Side-chain substitutions in a nanobody designed against an HxlR family regulator

The target is an HxlR family transcriptional regulator from Bacteroidota: MYIPKIEKHYDCGIKVTMDIIGGKWKPCIINNIYKGIKRPSDLQRAIPYASRRSLNTQLSELIEHGVIQKKVYPVLPLKVEYELTEFGNCLLPLTLHMEQWGNEHKDQFFAMLDGNAVLKED

The starting binder is a nanobody (VHH): EVQLVESGGGLVQPGGSLRLSCAASGFTFDLIDAIGWVRRAPGKGEELVAYIVLDDGSTDYADSVKGRFTISADISKNTAYLQMNSLRVEDTAVYYCAKTDLFAEDGSLHWGQGTLVTVSS

Predicted structure:
């Protein structure tokens, strides 16, 4: 289990934001939960490049930071869903914008990476 | 080769106590797991009596056992426990340990073989 250390002395607001949602998958998790993808198995399917351990760790950190909460349904097999808190909903304009920006520029970024390799062959 | 082995069942008088154990063999408990105790009494369906989610230790109980049963887990020993106090005749059942992989698409569920608890005078 990973327990992040959060410093309480900040020089800029971006540091606060990154302490809350910083992590390879946390903005993806937030956006997927907003879109109704709430079960761990469904989140894994939506974020296939993340390991189960990494997803579980980042879900736990988002709970600790008050961004999401867990709901347990006492059925067999045992069922868990995640949902955004009121605080988590406040983050949506930011995380949705991050997604939009990434989608708009991903082809440009990938072309730049491929362009560096094109000089060696065609 | 994944195996759950229950133990601790037996015959006990009303008001007595038993402690059930569920040991994992061939694998280790993970924080992505949830462990439940399910009982099956004659003429009744299966009842989930208690569960524990391993990542945060959260627990809950069926109304029929609240205040009398306590579930716990020791991940370092790959073992979950059900402490049963103030036992009643209606608690007589075969008790099964069940592990849910919370990230499996079908909610993968592993069962033990069960341990019999008989409460009678």
């Amino acid at each position: 289990m990973y327990i992040p250390k959060i410093e309480k002395h900040y020089d800029c607001g971006i540091k606060v934001t990154m302490d809350i949602i910083g992590g390879k998958w946390k903005p993806c998790i937030i956006n997927n939960i907003y879109k109704g993808i709430k079960r761990p198995s469904d989140l894994q399917r939506a974020i296939p490049y993340a390991s189960r351990r990494s997803l579980n760790t980042q879900l736990s950190e988002l709970i600790e930071h008050g961004v999401i909460q867990k709901k347990v349904y006492p059925v067999l097999p045992l069922k868990v869903e995640y949902e955004l808190t009121e605080f988590g909903n406040c983050l949506l304009p930011l995380t949705l914008h991050m997604e939009q920006w990434g989608n708009e520029h991903k082809d440009q970024f990938f072309a730049m990476l491929d362009g560096n390799a094109v000089l060696k062959e065609d | 080769e994944v195996q759950l082995v229950e133990s601790g069942g037996g015959l006990v008088q009303p008001g007595g106590s038993l402690r059930l154990s569920c040991a994992a063999s061939g694998f280790t408990f993970d924080l992505i797991d949830a462990i439940g105790w399910v009982r099956r009494a004659p003429g009744k369906g299966e009842e989930l009596v208690a569960y524990i989610v391993l990542d945060d230790g959260s627990t809950d109980y069926a109304d029929s056992v609240k205040g009398r049963f306590t579930i716990s887990a020791d991940i370092s020993k790959n073992t979950a426990y059900l402490q049963m106090n103030s036992l009643r005749v209606e608690d007589t059942a075969v008790y099964y340990c069940a592990k849910t992989d919370l990230f499996a698409e079908d909610g993968s569920l592993h069962w033990g073989q069960g341990t019999l608890v008989t409460v009678s005078s």

Residues are numbered sequentially along each chain, without an antibody numbering scheme. The structures and binding effects described here are computed, not measured.

The site has two parts. A helical face of the target presents Pro40, Leu55 and Asn56, along with the charged Arg45 and Arg52, to the binder's CDR3 and CDR1 loops. Beside it, a strand and loop segment of the target carries Lys70 and a nonpolar stretch of Val72, Pro74, Leu76, Pro77, Leu78 and Val80. This segment meets CDR2, CDR3 and the framework. Each trial alters the best design so far, called the parent, and is compared with it.

Trial 1. D56Y replaces a CDR2 aspartate that forms a salt bridge with target Lys70. Predicted affinity is lower, and the starting design remains the parent. The variant cannot be placed reliably on the target, so its contacts are unknown. A plausible cause is that tyrosine adds bulk while removing a negative charge next to the lysine.

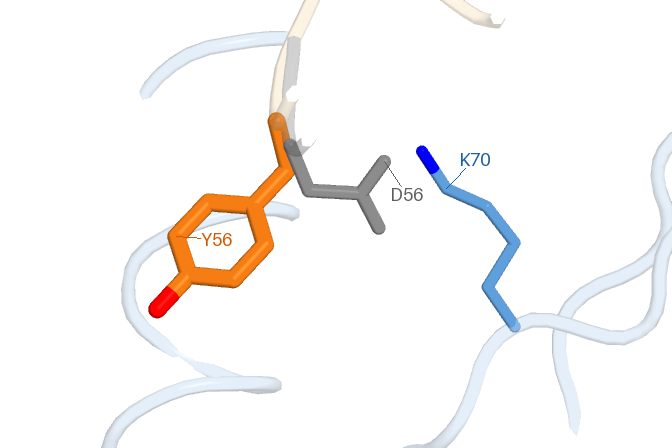
D56Y beside target Lys70, with the old side chain in gray, the new one in orange and the target in blue. These views use one predicted model apiece and draw its polar contacts as dashes; the text counts only contacts that most of the models share.

Trial 2. E105D shortens a CDR3 glutamate that pairs with target Arg45. The substitution is expected to help, and it is carried forward. Asp105 keeps the salt bridge and adds a hydrogen bond to target Ser41, although it also lies near the like charge of target Asp42. In this parent, the shorter side chain seems to position its carboxylate well enough to offset any repulsion.

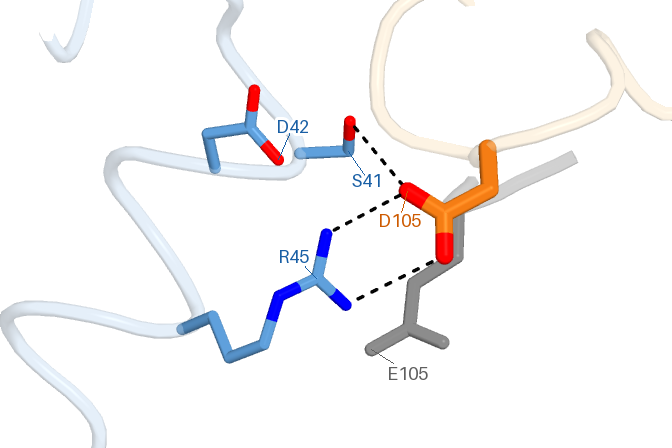
E105D with target Ser41, Asp42 and Arg45.

Trial 3. L31S/G107P changes two residues at the margin of the interface: Leu31 in CDR1 grazes target Asn56, and Gly107 in CDR3 grazes target Pro77. Predicted affinity is much lower, and the pair is dropped. No dependable model of the complex emerges. Proline restricts the backbone far more than glycine and may distort CDR3, but its effect cannot be separated from that of L31S.

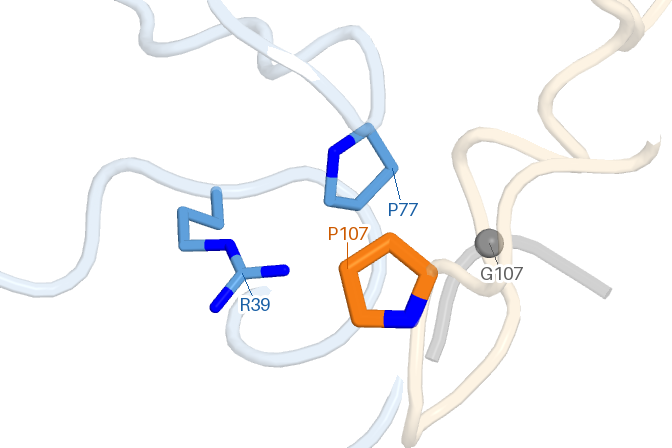
G107P with target Arg39 and Pro77.

Trial 4. L109F enlarges a CDR3 leucine that rests against target Leu76 and Pro77. This is expected to hurt, so Leu109 stays. Phenylalanine touches the same two residues, leaving the difference unexplained by contacts alone. Its rigid ring may fit the target loop less comfortably than a branched aliphatic side chain.

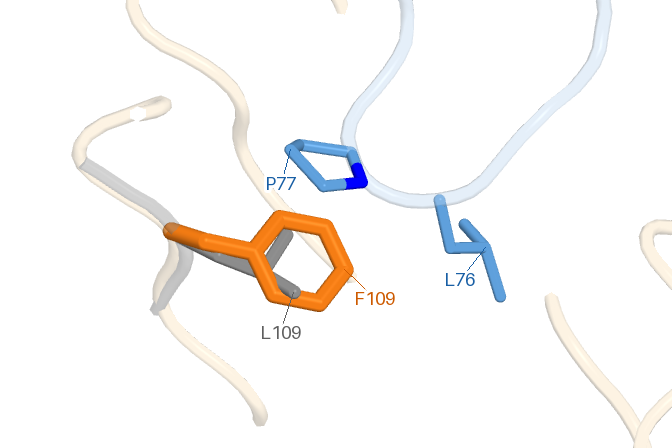
L109F against target Leu76 and Pro77.

Trial 5. G107D puts an acidic side chain on the CDR3 glycine that lightly brushes target Pro77. The variant has lower predicted affinity and is set aside. Asp107 makes the same marginal contact and gains no salt bridge. The loop may depend on the small size or backbone freedom of glycine, which would also fit trial 3.

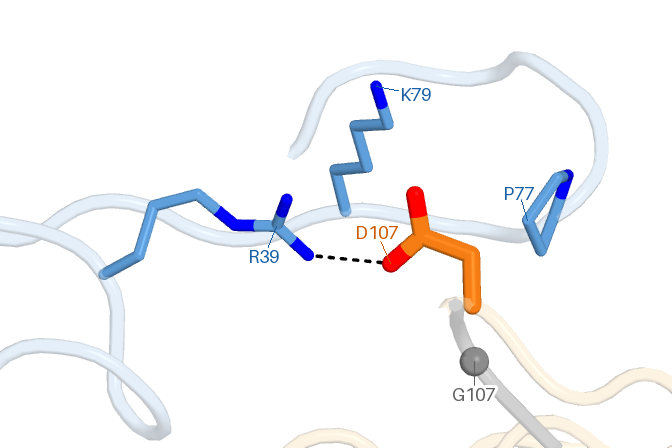
G107D near target Arg39, Pro77 and Lys79.

Trial 6. F103Y adds a hydroxyl to the CDR3 ring that sits among target Pro40, Arg52, Leu55 and Asn56. Predicted affinity is essentially unchanged, and the parent keeps phenylalanine. Tyr103 preserves the packing and forms hydrogen bonds to the backbone and side chain of Asn56, while binder Ala98 gains contact with target Leu76. The new bonds may only repay the cost of taking the hydroxyl out of water.

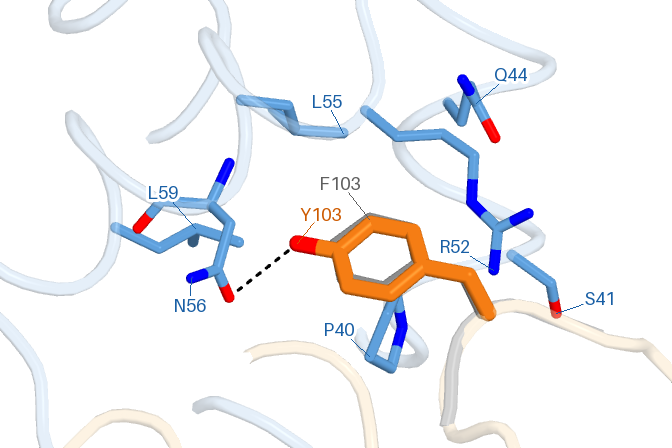
F103Y among target residues including Pro40, Arg52, Leu55 and Asn56.

Trial 7. D30Y/V53E alters Asp30 in CDR1, which has no consistent contact with the target, and Val53 in CDR2, which just reaches target Lys70 and Val72. Together they are expected to hurt greatly, and neither is kept. The variant's position on the target is uncertain. Although glutamate might seem a good partner for Lys70, it could crowd negative charge beside binder Asp55 and Asp56. D30Y may equally be responsible.

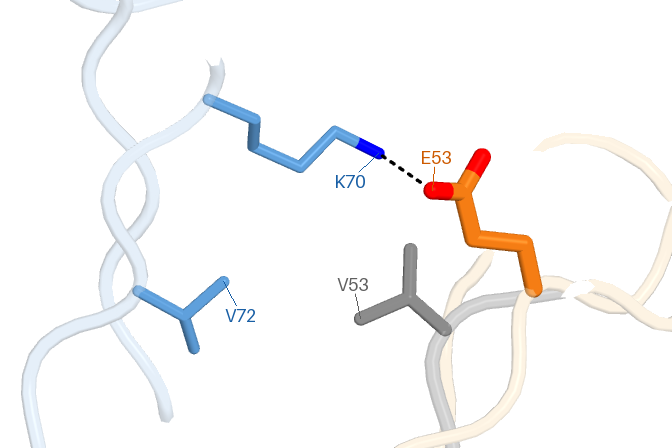
V53E with target Lys70 and Val72.

Trial 8. I32T exchanges a CDR1 isoleucine lying against target Asn56 for a smaller, polar residue. Predicted affinity is higher, and the variant becomes the parent. Thr32 still touches Asn56 and now also packs against target Arg52 and forms a hydrogen bond with it. Threonine probably suits this polar stretch of helix because it retains a branched shape while offering a hydroxyl.

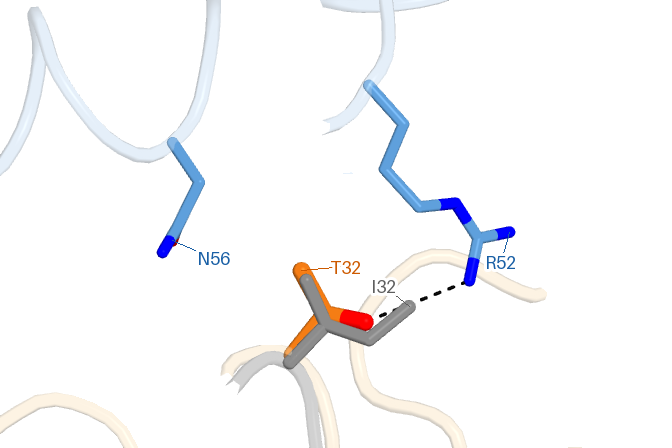
I32T with target Arg52 and Asn56.

Trial 9. T32V puts a methyl group in place of the hydroxyl of Thr32, the residue that now contacts target Arg52 and Asn56. The change is expected to hurt, and threonine is retained. Val32 touches Asn56 but loses both the packing and the hydrogen bond with Arg52. Because valine and threonine have almost the same shape, the comparison suggests that the hydroxyl, more than reduced size, accounts for the gain in trial 8.

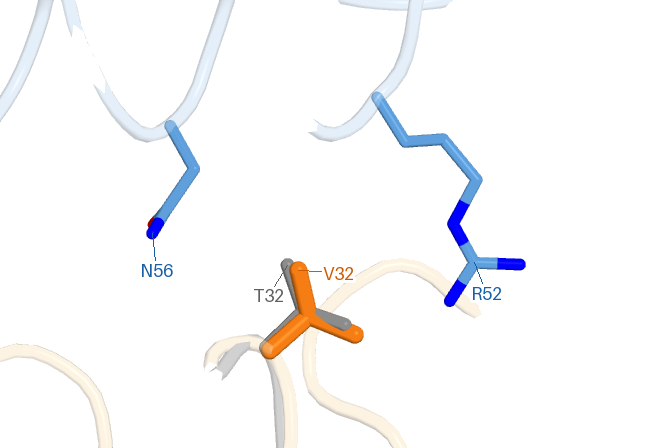
T32V with target Arg52 and Asn56.

Trial 10. F103Y/L109V modifies the ring lodged among target Pro40, Arg52, Leu55 and Asn56, and shortens the leucine touching target Pro77. Predicted affinity stays about level, so the parent stands. Tyr103 again forms hydrogen bonds with Asn56, and Val109 still reaches Pro77, while binder Asp105 loses its hydrogen bond to target Ser41. Either both substitutions are tolerated or their effects cancel.

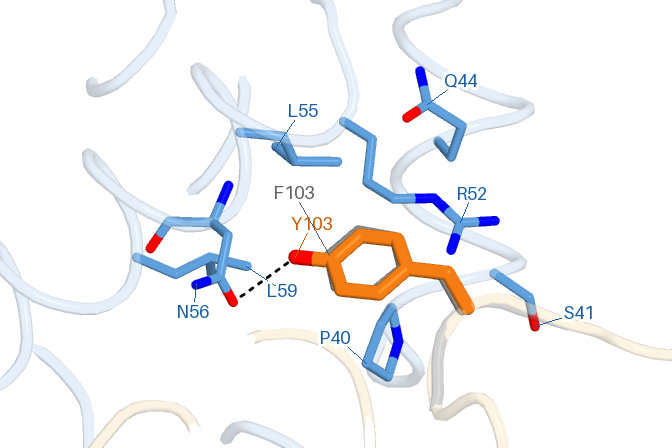
F103Y with nearby target residues, including Pro40, Ser41, Arg52 and Asn56.

Trial 11. D105S/L109V again shortens the leucine on target Pro77 and also replaces Asp105. That aspartate pairs with target Arg45, lies near Asp42, and forms hydrogen bonds to Ser41 and, through its backbone, Arg39. Predicted affinity is lower, and the variant is discarded. Val109 keeps its contact, whereas Ser105 only skims Ser41 and Arg45. Since L109V appears tolerated in trial 10, the lost polar interactions are the likelier cause, although D105S is not tested alone.

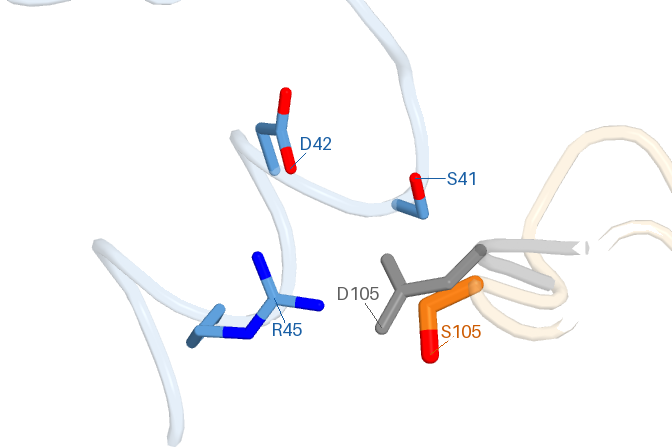
D105S with target Ser41, Asp42 and Arg45.

Trial 12. T32K/D105E places lysine where threonine contacts target Arg52 and Asn56, and lengthens the acid that engages target Arg39, Ser41 and Arg45. The pair is expected to hurt severely, and the parent is unchanged. Lys32 lies against Arg52 without the hydrogen bond, bringing two positive charges together. Glu105 retains only the Arg45 salt bridge, and binder Tyr51 loses contact with target Pro74. Repulsion at Arg52 is a reasonable explanation, though reversing the substitution from trial 2 may contribute.

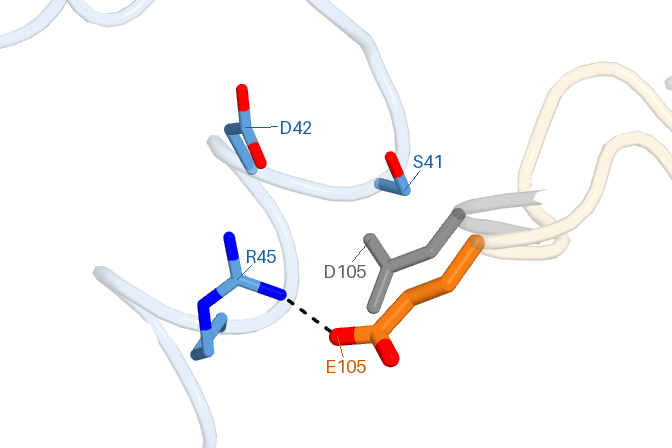
D105E with target Ser41, Asp42 and Arg45.

Trial 13. V53L/F103Y extends the valine that scarcely reaches target Lys70 and Val72, and adds the hydroxyl to the ring among target Pro40, Arg52, Leu55 and Asn56. Predicted affinity is higher, and both substitutions enter the parent. Leu53 packs against Lys70, while Tyr103 keeps the ring contacts and forms a hydrogen bond to Asn56. The neutral results with F103Y in earlier parents point toward the longer reach of leucine as the source of the gain, but the two may act together.

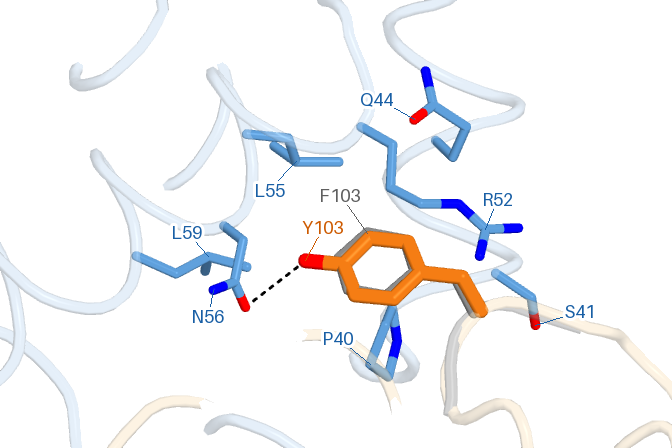
F103Y surrounded by target residues including Pro40, Arg52, Leu55 and Asn56.

Trial 14. Y103T/L109F removes the ring that contacts target Pro40, Arg52, Leu55 and Asn56, and enlarges the leucine on target Leu76 and Pro77. Predicted affinity is far lower, so neither is adopted. Thr103 forms a hydrogen bond to Arg52 but packs only against Pro40, while Phe109 keeps the leucine's partners. Binder Thr32 also loses Asn56, and binder Asp105 loses its backbone bond to target Arg39. L109F is already unfavorable in trial 4, and the larger drop here suggests an added cost from losing the ring at 103.

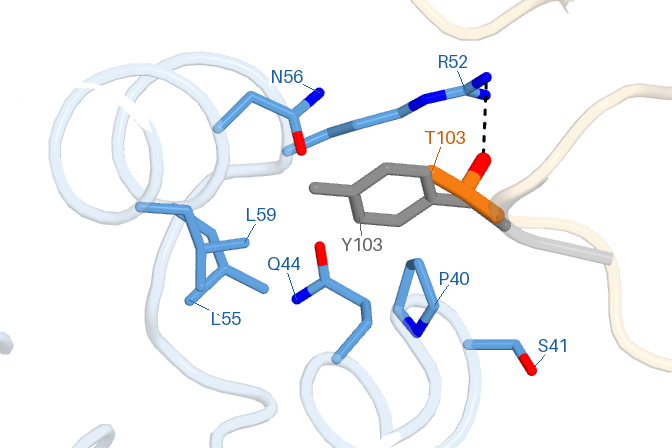
Y103T among target residues including Pro40, Arg52, Leu55 and Asn56.

Trial 15. Y51F/L102G takes the hydroxyl from Tyr51 in CDR2, which touches target Val72 and Leu78, and the whole side chain from Leu102 in CDR3, which touches target Leu78 and Val80. This combination is expected to hurt substantially and is not kept. The complex cannot be modelled with confidence. Glycine would remove nonpolar packing and could loosen CDR3, but a contribution from Y51F cannot be excluded.

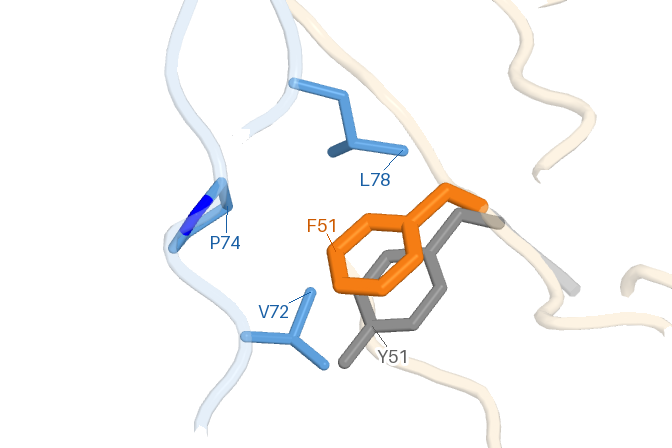
Y51F with target Val72, Pro74 and Leu78.

Trial 16. D105E, now alone, lengthens the aspartate that interacts with target Arg39, Ser41 and Arg45 and sits near Asp42. There is no appreciable change in predicted affinity, and Asp105 remains. Glu105 keeps the Arg45 salt bridge and the backbone hydrogen bond to Arg39, giving up both the Ser41 bond and the close approach to Asp42. These changes may balance, and the advantage of aspartate in trial 2 appears to depend on the surrounding sequence.

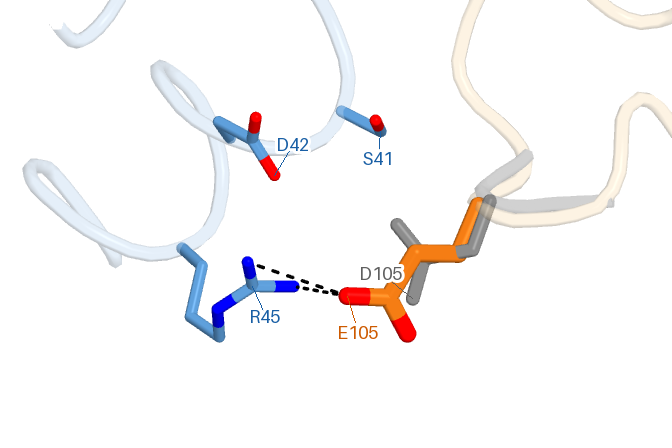
D105E beside target Ser41, Asp42 and Arg45.

Trial 17. S58T adds a methyl group to a CDR2 serine that makes no persistent contact with the target. It is expected neither to help nor to hurt, and serine stays. Thr58 also lacks a regular partner, which probably explains why this conservative change matters so little.

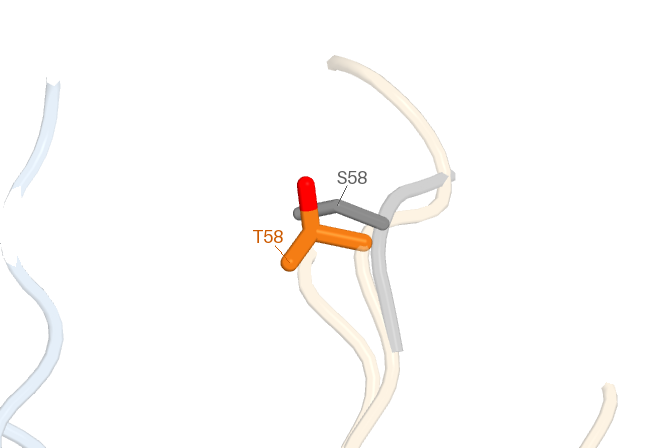
S58T, with no target residue near enough to be drawn.

Trial 18. L102F/Y103F enlarges the leucine on target Leu78 and Val80 and removes the hydroxyl from the tyrosine that bonds to target Asn56. Predicted affinity is lower, and the parent is retained. Phe102 touches target Pro40 and Val80 but no longer Leu78, while Phe103 keeps its packing without the hydrogen bond. Because the two rings at 103 perform alike in trial 6, altered packing at 102 is the more probable cause, though it is not isolated.

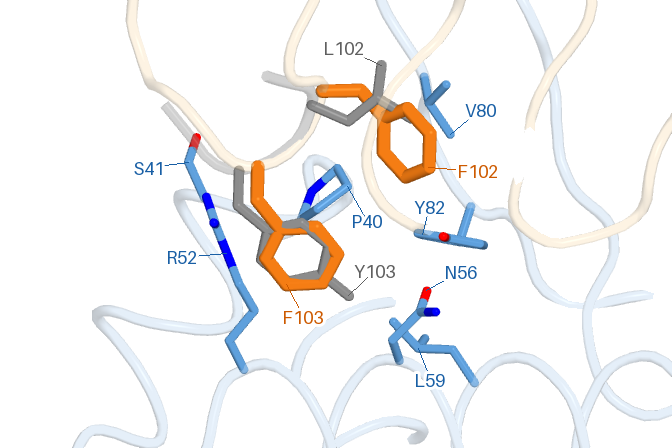
L102F/Y103F with target residues including Pro40, Arg52, Asn56 and Val80.

The best design is the one from trial 13, which carries I32T/V53L/F103Y/E105D. Its predicted affinity is much higher than that of the starting design, and its interface is modelled with confidence.

Its sequence is: EVQLVESGGGLVQPGGSLRLSCAASGFTFDLTDAIGWVRRAPGKGEELVAYILLDDGSTDYADSVKGRFTISADISKNTAYLQMNSLRVEDTAVYYCAKTDLYADDGSLHWGQGTLVTVSS

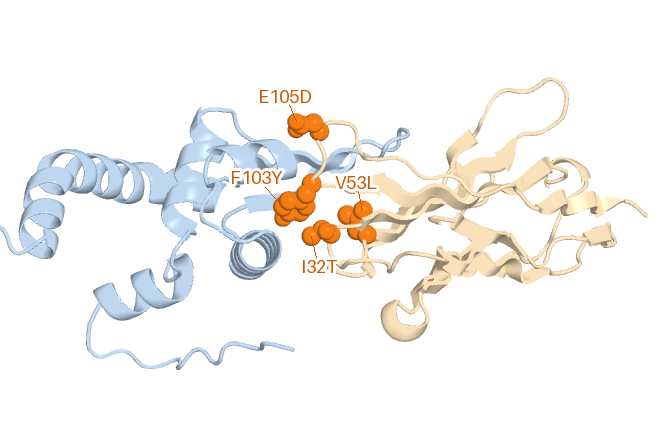
The whole final complex, with the target in pale blue, the binder in pale orange and the side chains that differ from the start as orange spheres.

The predictions favor a binder that meets the target's basic residues with acidic side chains: Asp55 and Asp56 at target Lys70, Asp101 at target Arg52, and an acid at position 105 for target Arg45, where aspartate matches or exceeds glutamate. Against the helical face, they favor phenylalanine or tyrosine at binder position 103 and a small hydroxyl-bearing residue, threonine, at 32.

The strand and loop segment calls mainly for nonpolar packing. In the final model, binder Ala34, Tyr51, Thr100 and Leu102 surround target Leu78, while binder Val38, Leu48, Ala98, Leu109 and Trp111 cover the loop from Pro74 to Pro77. Several of these positions are never varied, so their roles rest on modelled contacts alone. Aliphatic side chains appear well suited to binder positions 53, 102 and 109, and glycine to 107.

The predictions disfavor tyrosine at binder position 56, a purely nonpolar branch at 32, aspartate at 107 and phenylalanine at 109. Paired substitutions also caution, less directly, against a positive charge at 32, a negative charge at 53, proline at 107, loss of the acid at 105 or the ring at 103, and glycine or phenylalanine at 102.